The target was the molybdopterin synthase subunit MoaD from Halanaerobium.

Target sequence: MALKVKFYSLFRINLKSSGTEYELDNEITIAELIEKLDQEYDGYFTQKLLEEDRSISAGAIILVNGHNVLHLDQLETKISNQDIVTLFPPSAGG

Starting antibody Fv, numbered sequentially along each chain: VH: EVQLVQSGAEVKKPGSSVKVSCKASGYTFTDYLISWVRQAPGQGLEWMGEIDTEDGTAYYAQKFQGRVTITADESTSTAYMELSSLRSEDTAVYYCARRPRINTVLDYWGQGTLVTVSS VL: NFMLTQPHSVSESPGKTVTISCTRSSGNIGGYKIQWYQQRPGSAPTTVIYRTSERPSGVPDRFSGSIDSSSNSASLTISGLKTEDEADYYCQSYSYILYVMVFGGGTKLTVL

Computed backbone of the complex, before any changes:
């Protein structure tokens, strides 16, 4: 059983990866997932997904089982094994 | 050879400020962050803050917010930590240490600077 | 923010194995890379483990690091203890979201 994380758009291209999986011992939040990813990718996910005030950046999309976390509890949205999290960075403005 | 060489020991009065320097050599200064860590006598390591040497952005531990200023001078490859409103409990060895951008380890440390605050 | 708690001291005989724990106060420790530093008296700390389980060049393979998710702790294990291993040991982690680095309180290892 694993939490599945899918990288989309520029995440997929720039990281040369379609995603990763984690076997969680306990329920975690989206904030905790972003930190896990940051530890592997040198802070890249915080850089692309979050503003300095920890709000989700305009144009960034975080889905849990197809549902945008803006309609859930944002960064406090709970996730566990068998969930699918999909991450889209903001598109380049240029 | 990577080296971080710190300024010499200082004796200060309560209420004054201290500025410790950390001169880096043996690597490209702007490729790494510089972190500041202190250690009171017989006590553990306490993170004070760090600076991104490329753009000059500093981050501070909450305990020191408002009393510490961390700066860097790219032209001399030197970082500085200034602690103001000194108290006797600020007596400690102050270390600078280098942090790679690609991970969260402090891979090289300065020799330490003893700051003694005496009443 | 969070805290990292270590035992104040541990001791063990030469040739034996010791484990030093580092327990995180909140959040899942498995979401963080944990560093371990050795500090001998009068010296700056040096890295013995980084990224939870990796050794820098020159660190003997008798030093190892791991995570125990059930206790929410990281561990430094030193096998084949030598008297030269007598030192203070600190765990450390960093939060990108909080822009904060945290050290454990430190553990004095005595080799009897």

All structures and binding effects described here were computed, and none was tested by experiment.

The first candidate carried light-chain Tyr99Glu, in CDR-L3, and was predicted to destabilize the complex severely. The tyrosine had rested against Arg54 in a target loop. Glutamate could in principle pair with arginine, but no reliable binding pose emerged, suggesting that an opposite charge was no substitute for the ring. The starting sequence remained the best design so far.

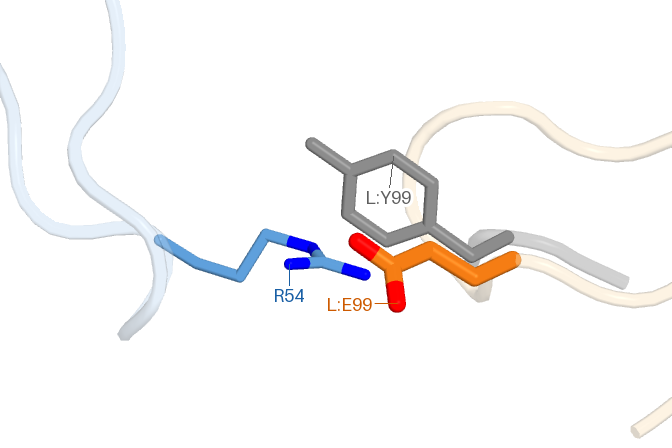
Light-chain Tyr99Glu overlaid on the earlier pose near target Arg54, with the old side chain gray, the new one orange and the target residue blue. In every panel, a dashed line is a polar contact in that particular model; the discussion ignores those that don't recur across predictions.

Light-chain Arg51His, in CDR-L2, left predicted affinity about the same and was not kept. Arginine had formed a salt bridge with target Glu40, whereas histidine made no lasting contact. Light-chain Lys33 also lost its bridge to Glu40 while gaining a hydrogen bond to the backbone of target Gln39, and light-chain Tyr99 came away from target Arg54. The Glu40 bridges appeared dispensable.

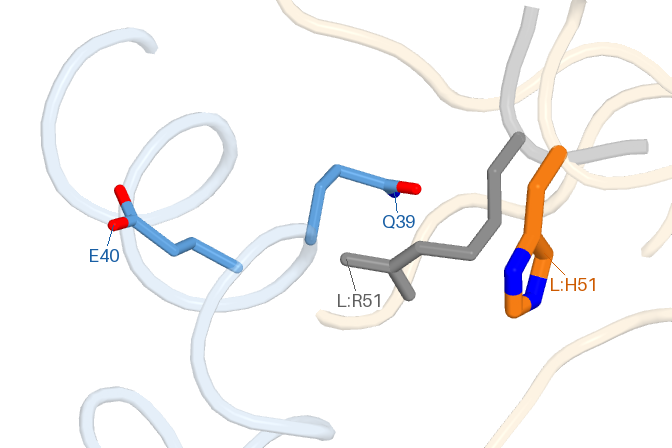
Light-chain Arg51His beside target Gln39 and Glu40.

With light-chain Arg51Phe and Ser95Met together, predicted affinity fell sharply. The edits removed the groups that had bridged to target Glu40 and, from CDR-L3, hydrogen-bonded to target Glu35, and the binder could not be placed with confidence. The earlier tolerance at position 51 cast suspicion on the bulkier methionine, but neither edit was isolated.

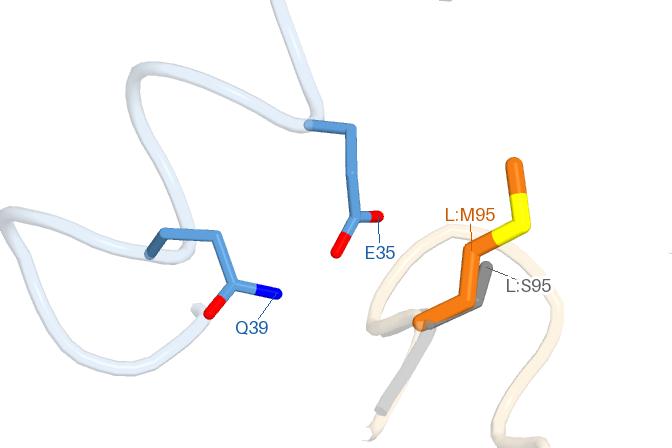
Light-chain Ser95Met beside target Glu35 and Gln39.

Light-chain Lys33His, in CDR-L1, was predicted to destabilize the complex strongly. Lysine had bonded to target Gln39 through its backbone and to Glu40 through its charged tip. Histidine is shorter, more rigid and mostly neutral, but without a dependable pose it was unclear which difference mattered.

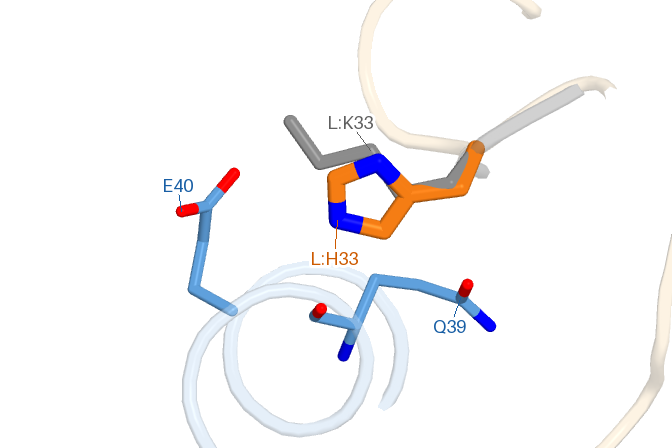
Light-chain Lys33His overlaid on the earlier pose, with target Gln39 and Glu40.

Heavy-chain Arg101His, in CDR-H3, made no appreciable difference to predicted affinity. Both side chains only grazed target Asp42, so there was probably little to lose or gain in this arrangement. Arginine stayed.

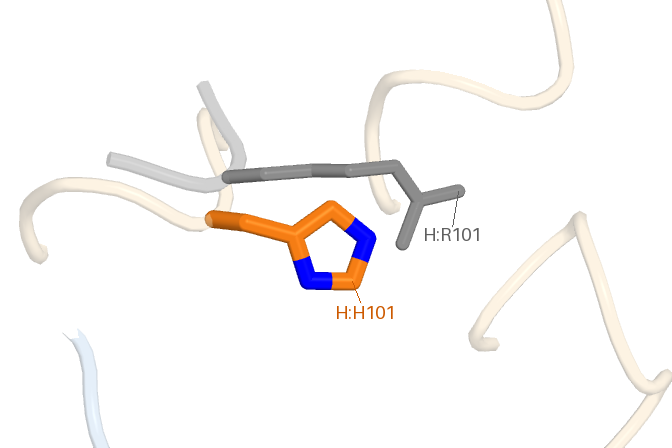
Heavy-chain Arg101His, with no target residue near enough to be drawn.

For light-chain Tyr32Asn, in CDR-L1, the result was a large decrease in predicted affinity. Tyrosine had lain against Glu35 on a target helix, and the candidate had no convincing pose. A small amide probably could not replace the broad surface that the ring offered to the glutamate side chain.

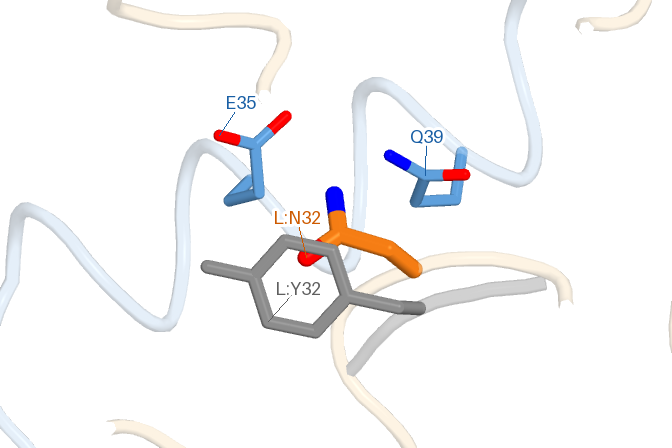
Light-chain Tyr32Asn overlaid on the earlier pose, with target Glu35 and Gln39.

The next candidate combined light-chain Tyr32Asn with Ile97Tyr, and predicted affinity again dropped steeply. The isoleucine, in CDR-L3, had nestled among target Ala31, Ile34, Glu35, Leu50 and Arg54, with its backbone bonded to Glu35 and Arg54. Tyrosine might have crowded this partly hydrophobic patch, but the pose was unresolved, and Tyr32Asn alone had already been enough for a large loss.

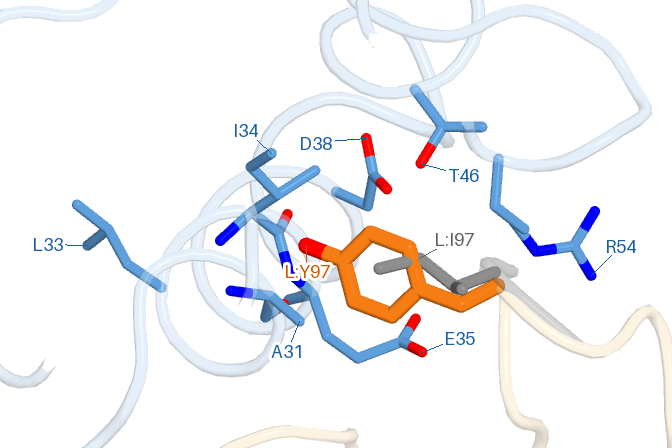
Light-chain Ile97Tyr overlaid on the earlier pose, among target residues including Ala31, Ile34, Glu35 and Arg54.

Light-chain Gly31Val, in CDR-L1, was predicted to stabilize the complex greatly. Glycine had only brushed target Glu35, Lys36 and Gln39. Valine settled against Glu32, Glu35 and Lys36, and light-chain Asn28 gained contact with target Ile28. Charged side chains have nonpolar stems, and covering these with a compact hydrophobic group plausibly explained the gain. This became the best design so far.

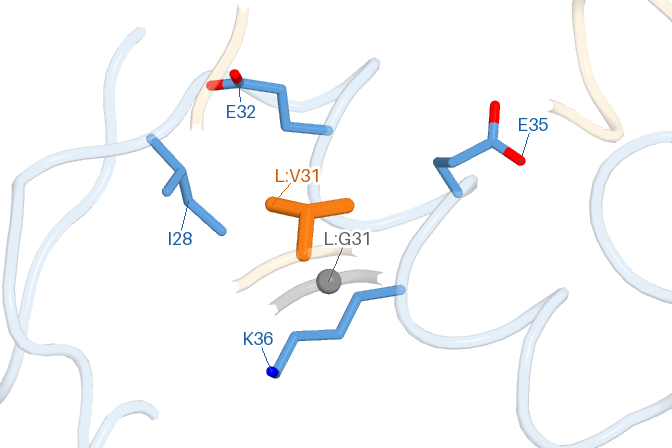
Light-chain Gly31Val among target Ile28, Glu32, Glu35 and Lys36.

Adding light-chain Lys33Arg and Tyr96His to that design decreased predicted affinity. Arginine leaned on target Gln39 and bonded to its backbone, but the salt bridges to Glu40 from light-chain positions 33 and 51 disappeared. In CDR-L3, histidine retained tyrosine's packing with target Asp38, Gln39 and Gly43 and added hydrogen bonds to Glu35 and Gln39, yet no longer reached Asp42. The new bonds apparently did not compensate, though the cost could not be assigned to either edit.

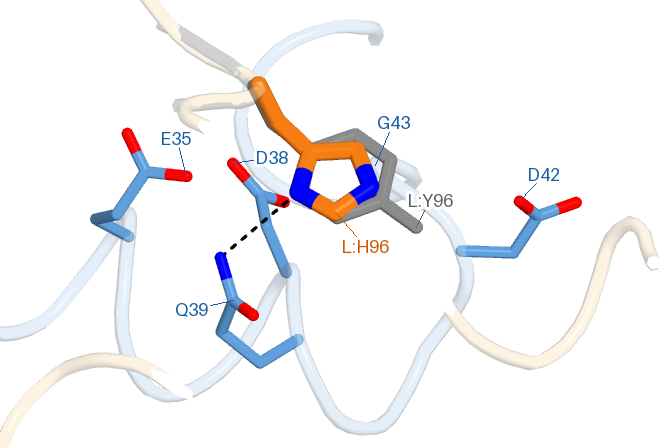
Light-chain Tyr96His with target Glu35, Asp38, Gln39, Asp42 and Gly43.

Light-chain Tyr96His paired with Ile97Leu was also predicted to destabilize the complex. Histidine again fell short of target Asp42. Leucine preserved the backbone hydrogen bonds and the packing with target Ala31 and Glu35, but lost the packing with Ile34, Leu50 and Arg54, while light-chain Asn28 left target Ile28. Both edits thinned the contact surface, so either could have contributed.

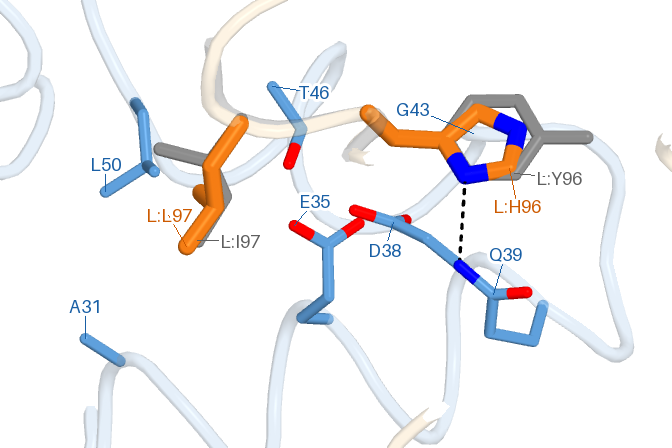
Light-chain Tyr96His and Ile97Leu near target residues including Ala31, Glu35, Asp38 and Leu50.

Light-chain Tyr94Met and Tyr96Phe, both in CDR-L3, together increased predicted affinity. Methionine kept the backbone hydrogen bond to target Gln39. Phenylalanine kept the one to Glu35 and still covered Asp38, Asp42 and Gly43, though no longer Gln39. Heavy-chain Arg99 and Arg101 now formed salt bridges with target Asp42, with Arg101 also packing against it, while light-chain Asn28 lost touch with target Ile28. Engaging CDR-H3 may have supplied the benefit, but neither edit could be credited alone. Both joined light-chain Val31 in the best design so far.

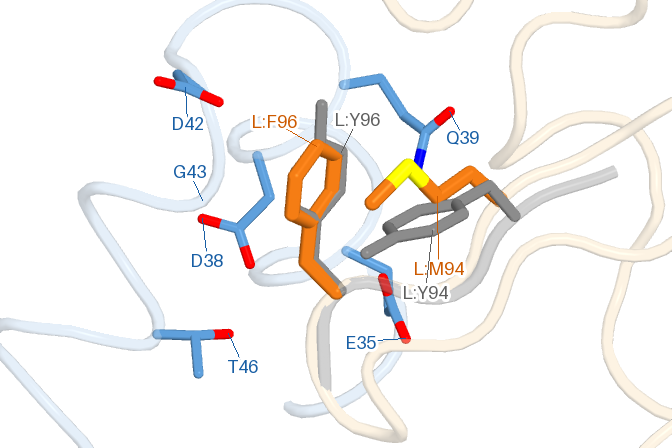
Light-chain Tyr94Met and Tyr96Phe near target residues including Asp38, Gln39, Asp42 and Gly43.

A candidate with light-chain Val31Lys and Tyr32Glu had far lower predicted affinity. Valine had lain against target Glu32, Glu35 and Lys36, and tyrosine against Glu35 and Gln39. The binder now adopted a different pose, in which lysine paired with Glu35 and the new glutamate had no stable partner. Lost packing and an added negative charge beside an acidic helix were both plausible causes.

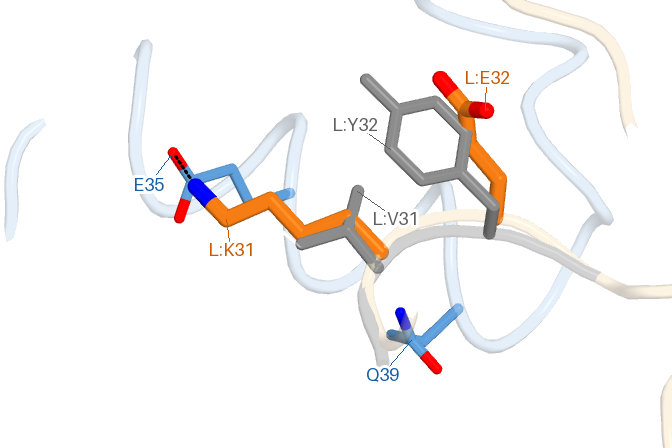
Light-chain Val31Lys and Tyr32Glu with target Glu35 and Gln39, the previous binder overlaid on the new pose.

After light-chain Arg51Lys, predicted affinity was essentially unchanged. Lysine preserved the charge but did not maintain arginine's salt bridge with target Glu40. As with histidine at this position, the bridge seemed to contribute little, and the edit was not carried forward.

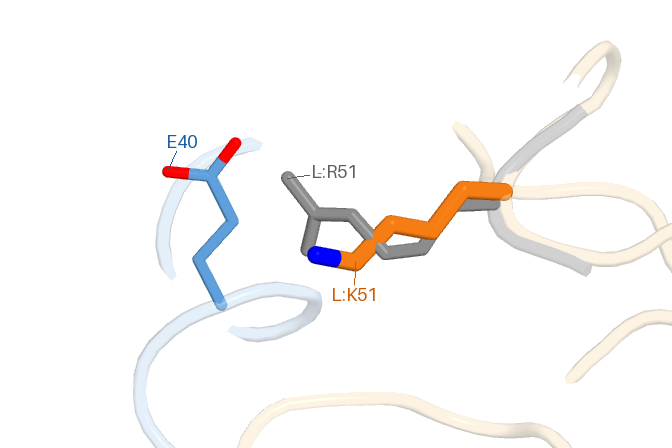
Light-chain Arg51Lys beside target Glu40.

Light-chain Phe96Ser was predicted to destabilize the complex. Serine kept the backbone bond to target Glu35 and the contact with Asp38, and added hydrogen bonds to Glu35, Asp38 and Thr46. However, it lost the ring's packing against Asp42 and Gly43. Polar bonds must compete with water, and here they probably repaid only part of that loss.

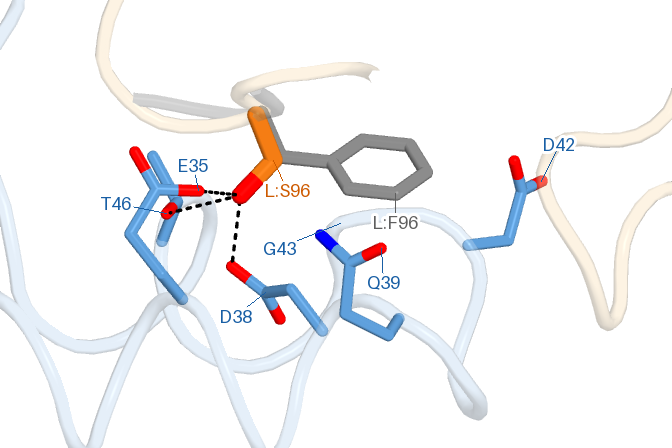
Light-chain Phe96Ser with target residues including Glu35, Asp38 and Thr46.

Light-chain Phe96Leu lowered predicted affinity drastically. Leucine held the backbone bond to target Glu35 and touched Asp38 and Gln39, but missed Asp42 and Gly43. Heavy-chain Arg99 and Arg101 lost their bridges to Asp42, and light-chain Asn28 lost a hydrogen bond to target Asn26. Hydrophobicity alone seemed insufficient, since leucine offered neither the ring's reach nor serine's compensating bonds.

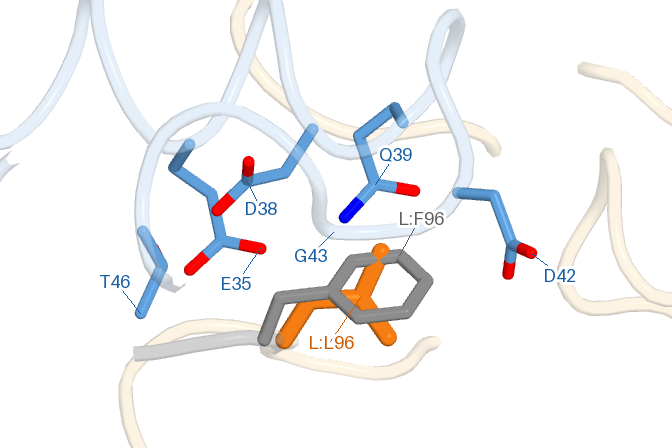
Light-chain Phe96Leu with target residues including Asp38, Gln39, Asp42 and Gly43.

Heavy-chain Thr104His with light-chain Phe96Tyr was predicted to leave the complex about as stable as before. In CDR-H3, threonine had scarcely reached target Gln39, whereas histidine pressed against it and bonded to its backbone. Tyrosine retained the ring contacts and added a hydrogen bond to target Asp42. Meanwhile, heavy-chain Arg101 lost its packing and salt bridge with Asp42, and light-chain Asn28 its bond to target Asn26. Gains and losses may have cancelled, and neither edit was kept.

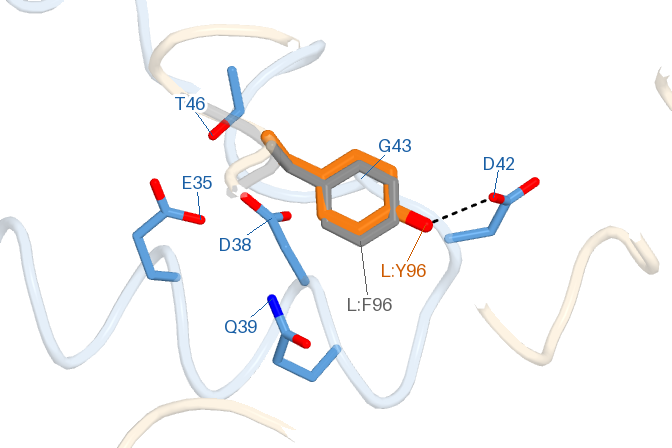
Light-chain Phe96Tyr with target residues including Asp38, Asp42 and Gly43.

With light-chain Lys33Asp, predicted affinity increased. Aspartate kept the backbone hydrogen bond to target Gln39 but gave up lysine's packing against Gln39 and Glu40 and its bridge to Glu40. Heavy-chain Thr104 gained contact with Gln39, light-chain Val31 exchanged target Glu35 for Ile28, and light-chain Gly30 lost its backbone bond to target Lys36. These contacts did not readily explain the gain, or why histidine had fared so poorly here. The candidate became the best design so far.

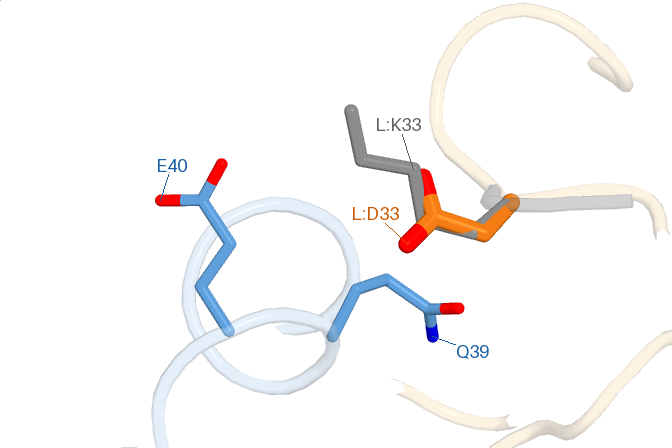
Light-chain Lys33Asp beside target Gln39 and Glu40.

Light-chain Phe96His brought a decrease in predicted affinity. Histidine kept the backbone bond to target Glu35 and lay against Asp38, Gln39 and Gly43, but did not reach Asp42, and light-chain Ile97 lost contact with target Thr46. As in the earlier histidine candidates at this position, the smaller ring appeared unable to span the site.

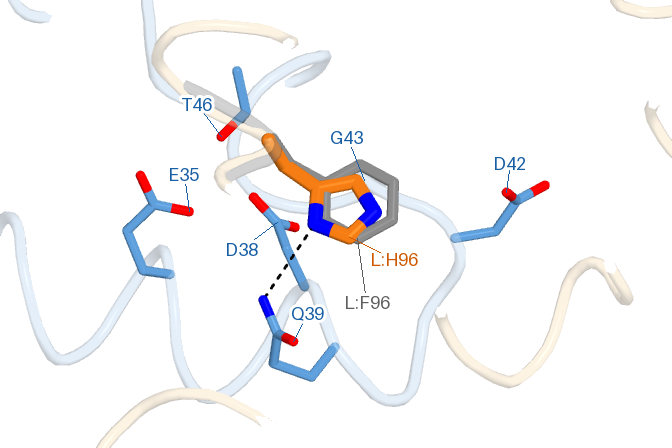
Light-chain Phe96His with target residues including Asp38, Gln39, Asp42 and Thr46.

The best design overall carried light-chain Gly31Val, Lys33Asp, Tyr94Met and Tyr96Phe. Its predicted affinity was far above that of the starting design, and its interface was modeled with confidence.

Final sequence: VH: EVQLVQSGAEVKKPGSSVKVSCKASGYTFTDYLISWVRQAPGQGLEWMGEIDTEDGTAYYAQKFQGRVTITADESTSTAYMELSSLRSEDTAVYYCARRPRINTVLDYWGQGTLVTVSS VL: NFMLTQPHSVSESPGKTVTISCTRSSGNIGVYDIQWYQQRPGSAPTTVIYRTSERPSGVPDRFSGSIDSSSNSASLTISGLKTEDEADYYCQSMSFILYVMVFGGGTKLTVL

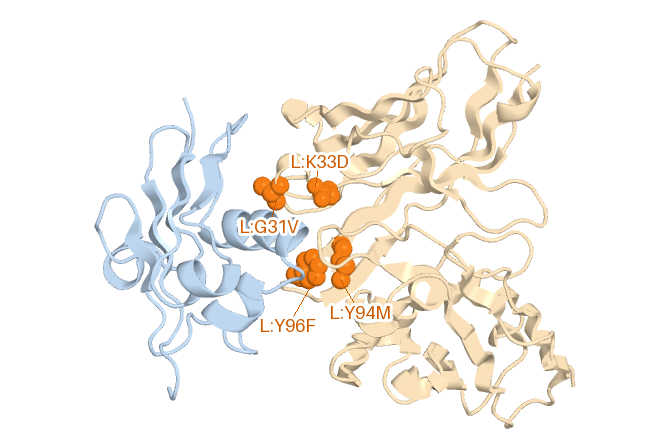
The final complex, with the target pale blue, the binder pale orange and side chains that differ from the start as orange spheres.

Taken together, the predictions favored close packing along the target's acidic helical face from Ala31 to Glu40 and onto Asp42 and Gly43. On the light chain, that meant a compact hydrophobic valine at 31, tyrosine at 32 and 99, and a six-membered aromatic ring at 96. Light-chain Ser95, bonded to target Glu35, and Ile97, against target Ile34 and Leu50, also seemed worth retaining, although they were changed only alongside other positions. Backbone bonds from light-chain positions 33, 94, 96 and 97 held target Gln39 and Glu35, while heavy-chain Arg99 and Arg101 supplied positive charge at target Asp42.

Salt bridges to target Glu40 appeared optional: light-chain position 51 tolerated histidine or lysine, and position 33 favored aspartate over lysine. Within the light chain, the predictions disfavored histidine at 33, histidine, serine and especially leucine at 96, and smaller polar or acidic replacements for Tyr32 and Tyr99.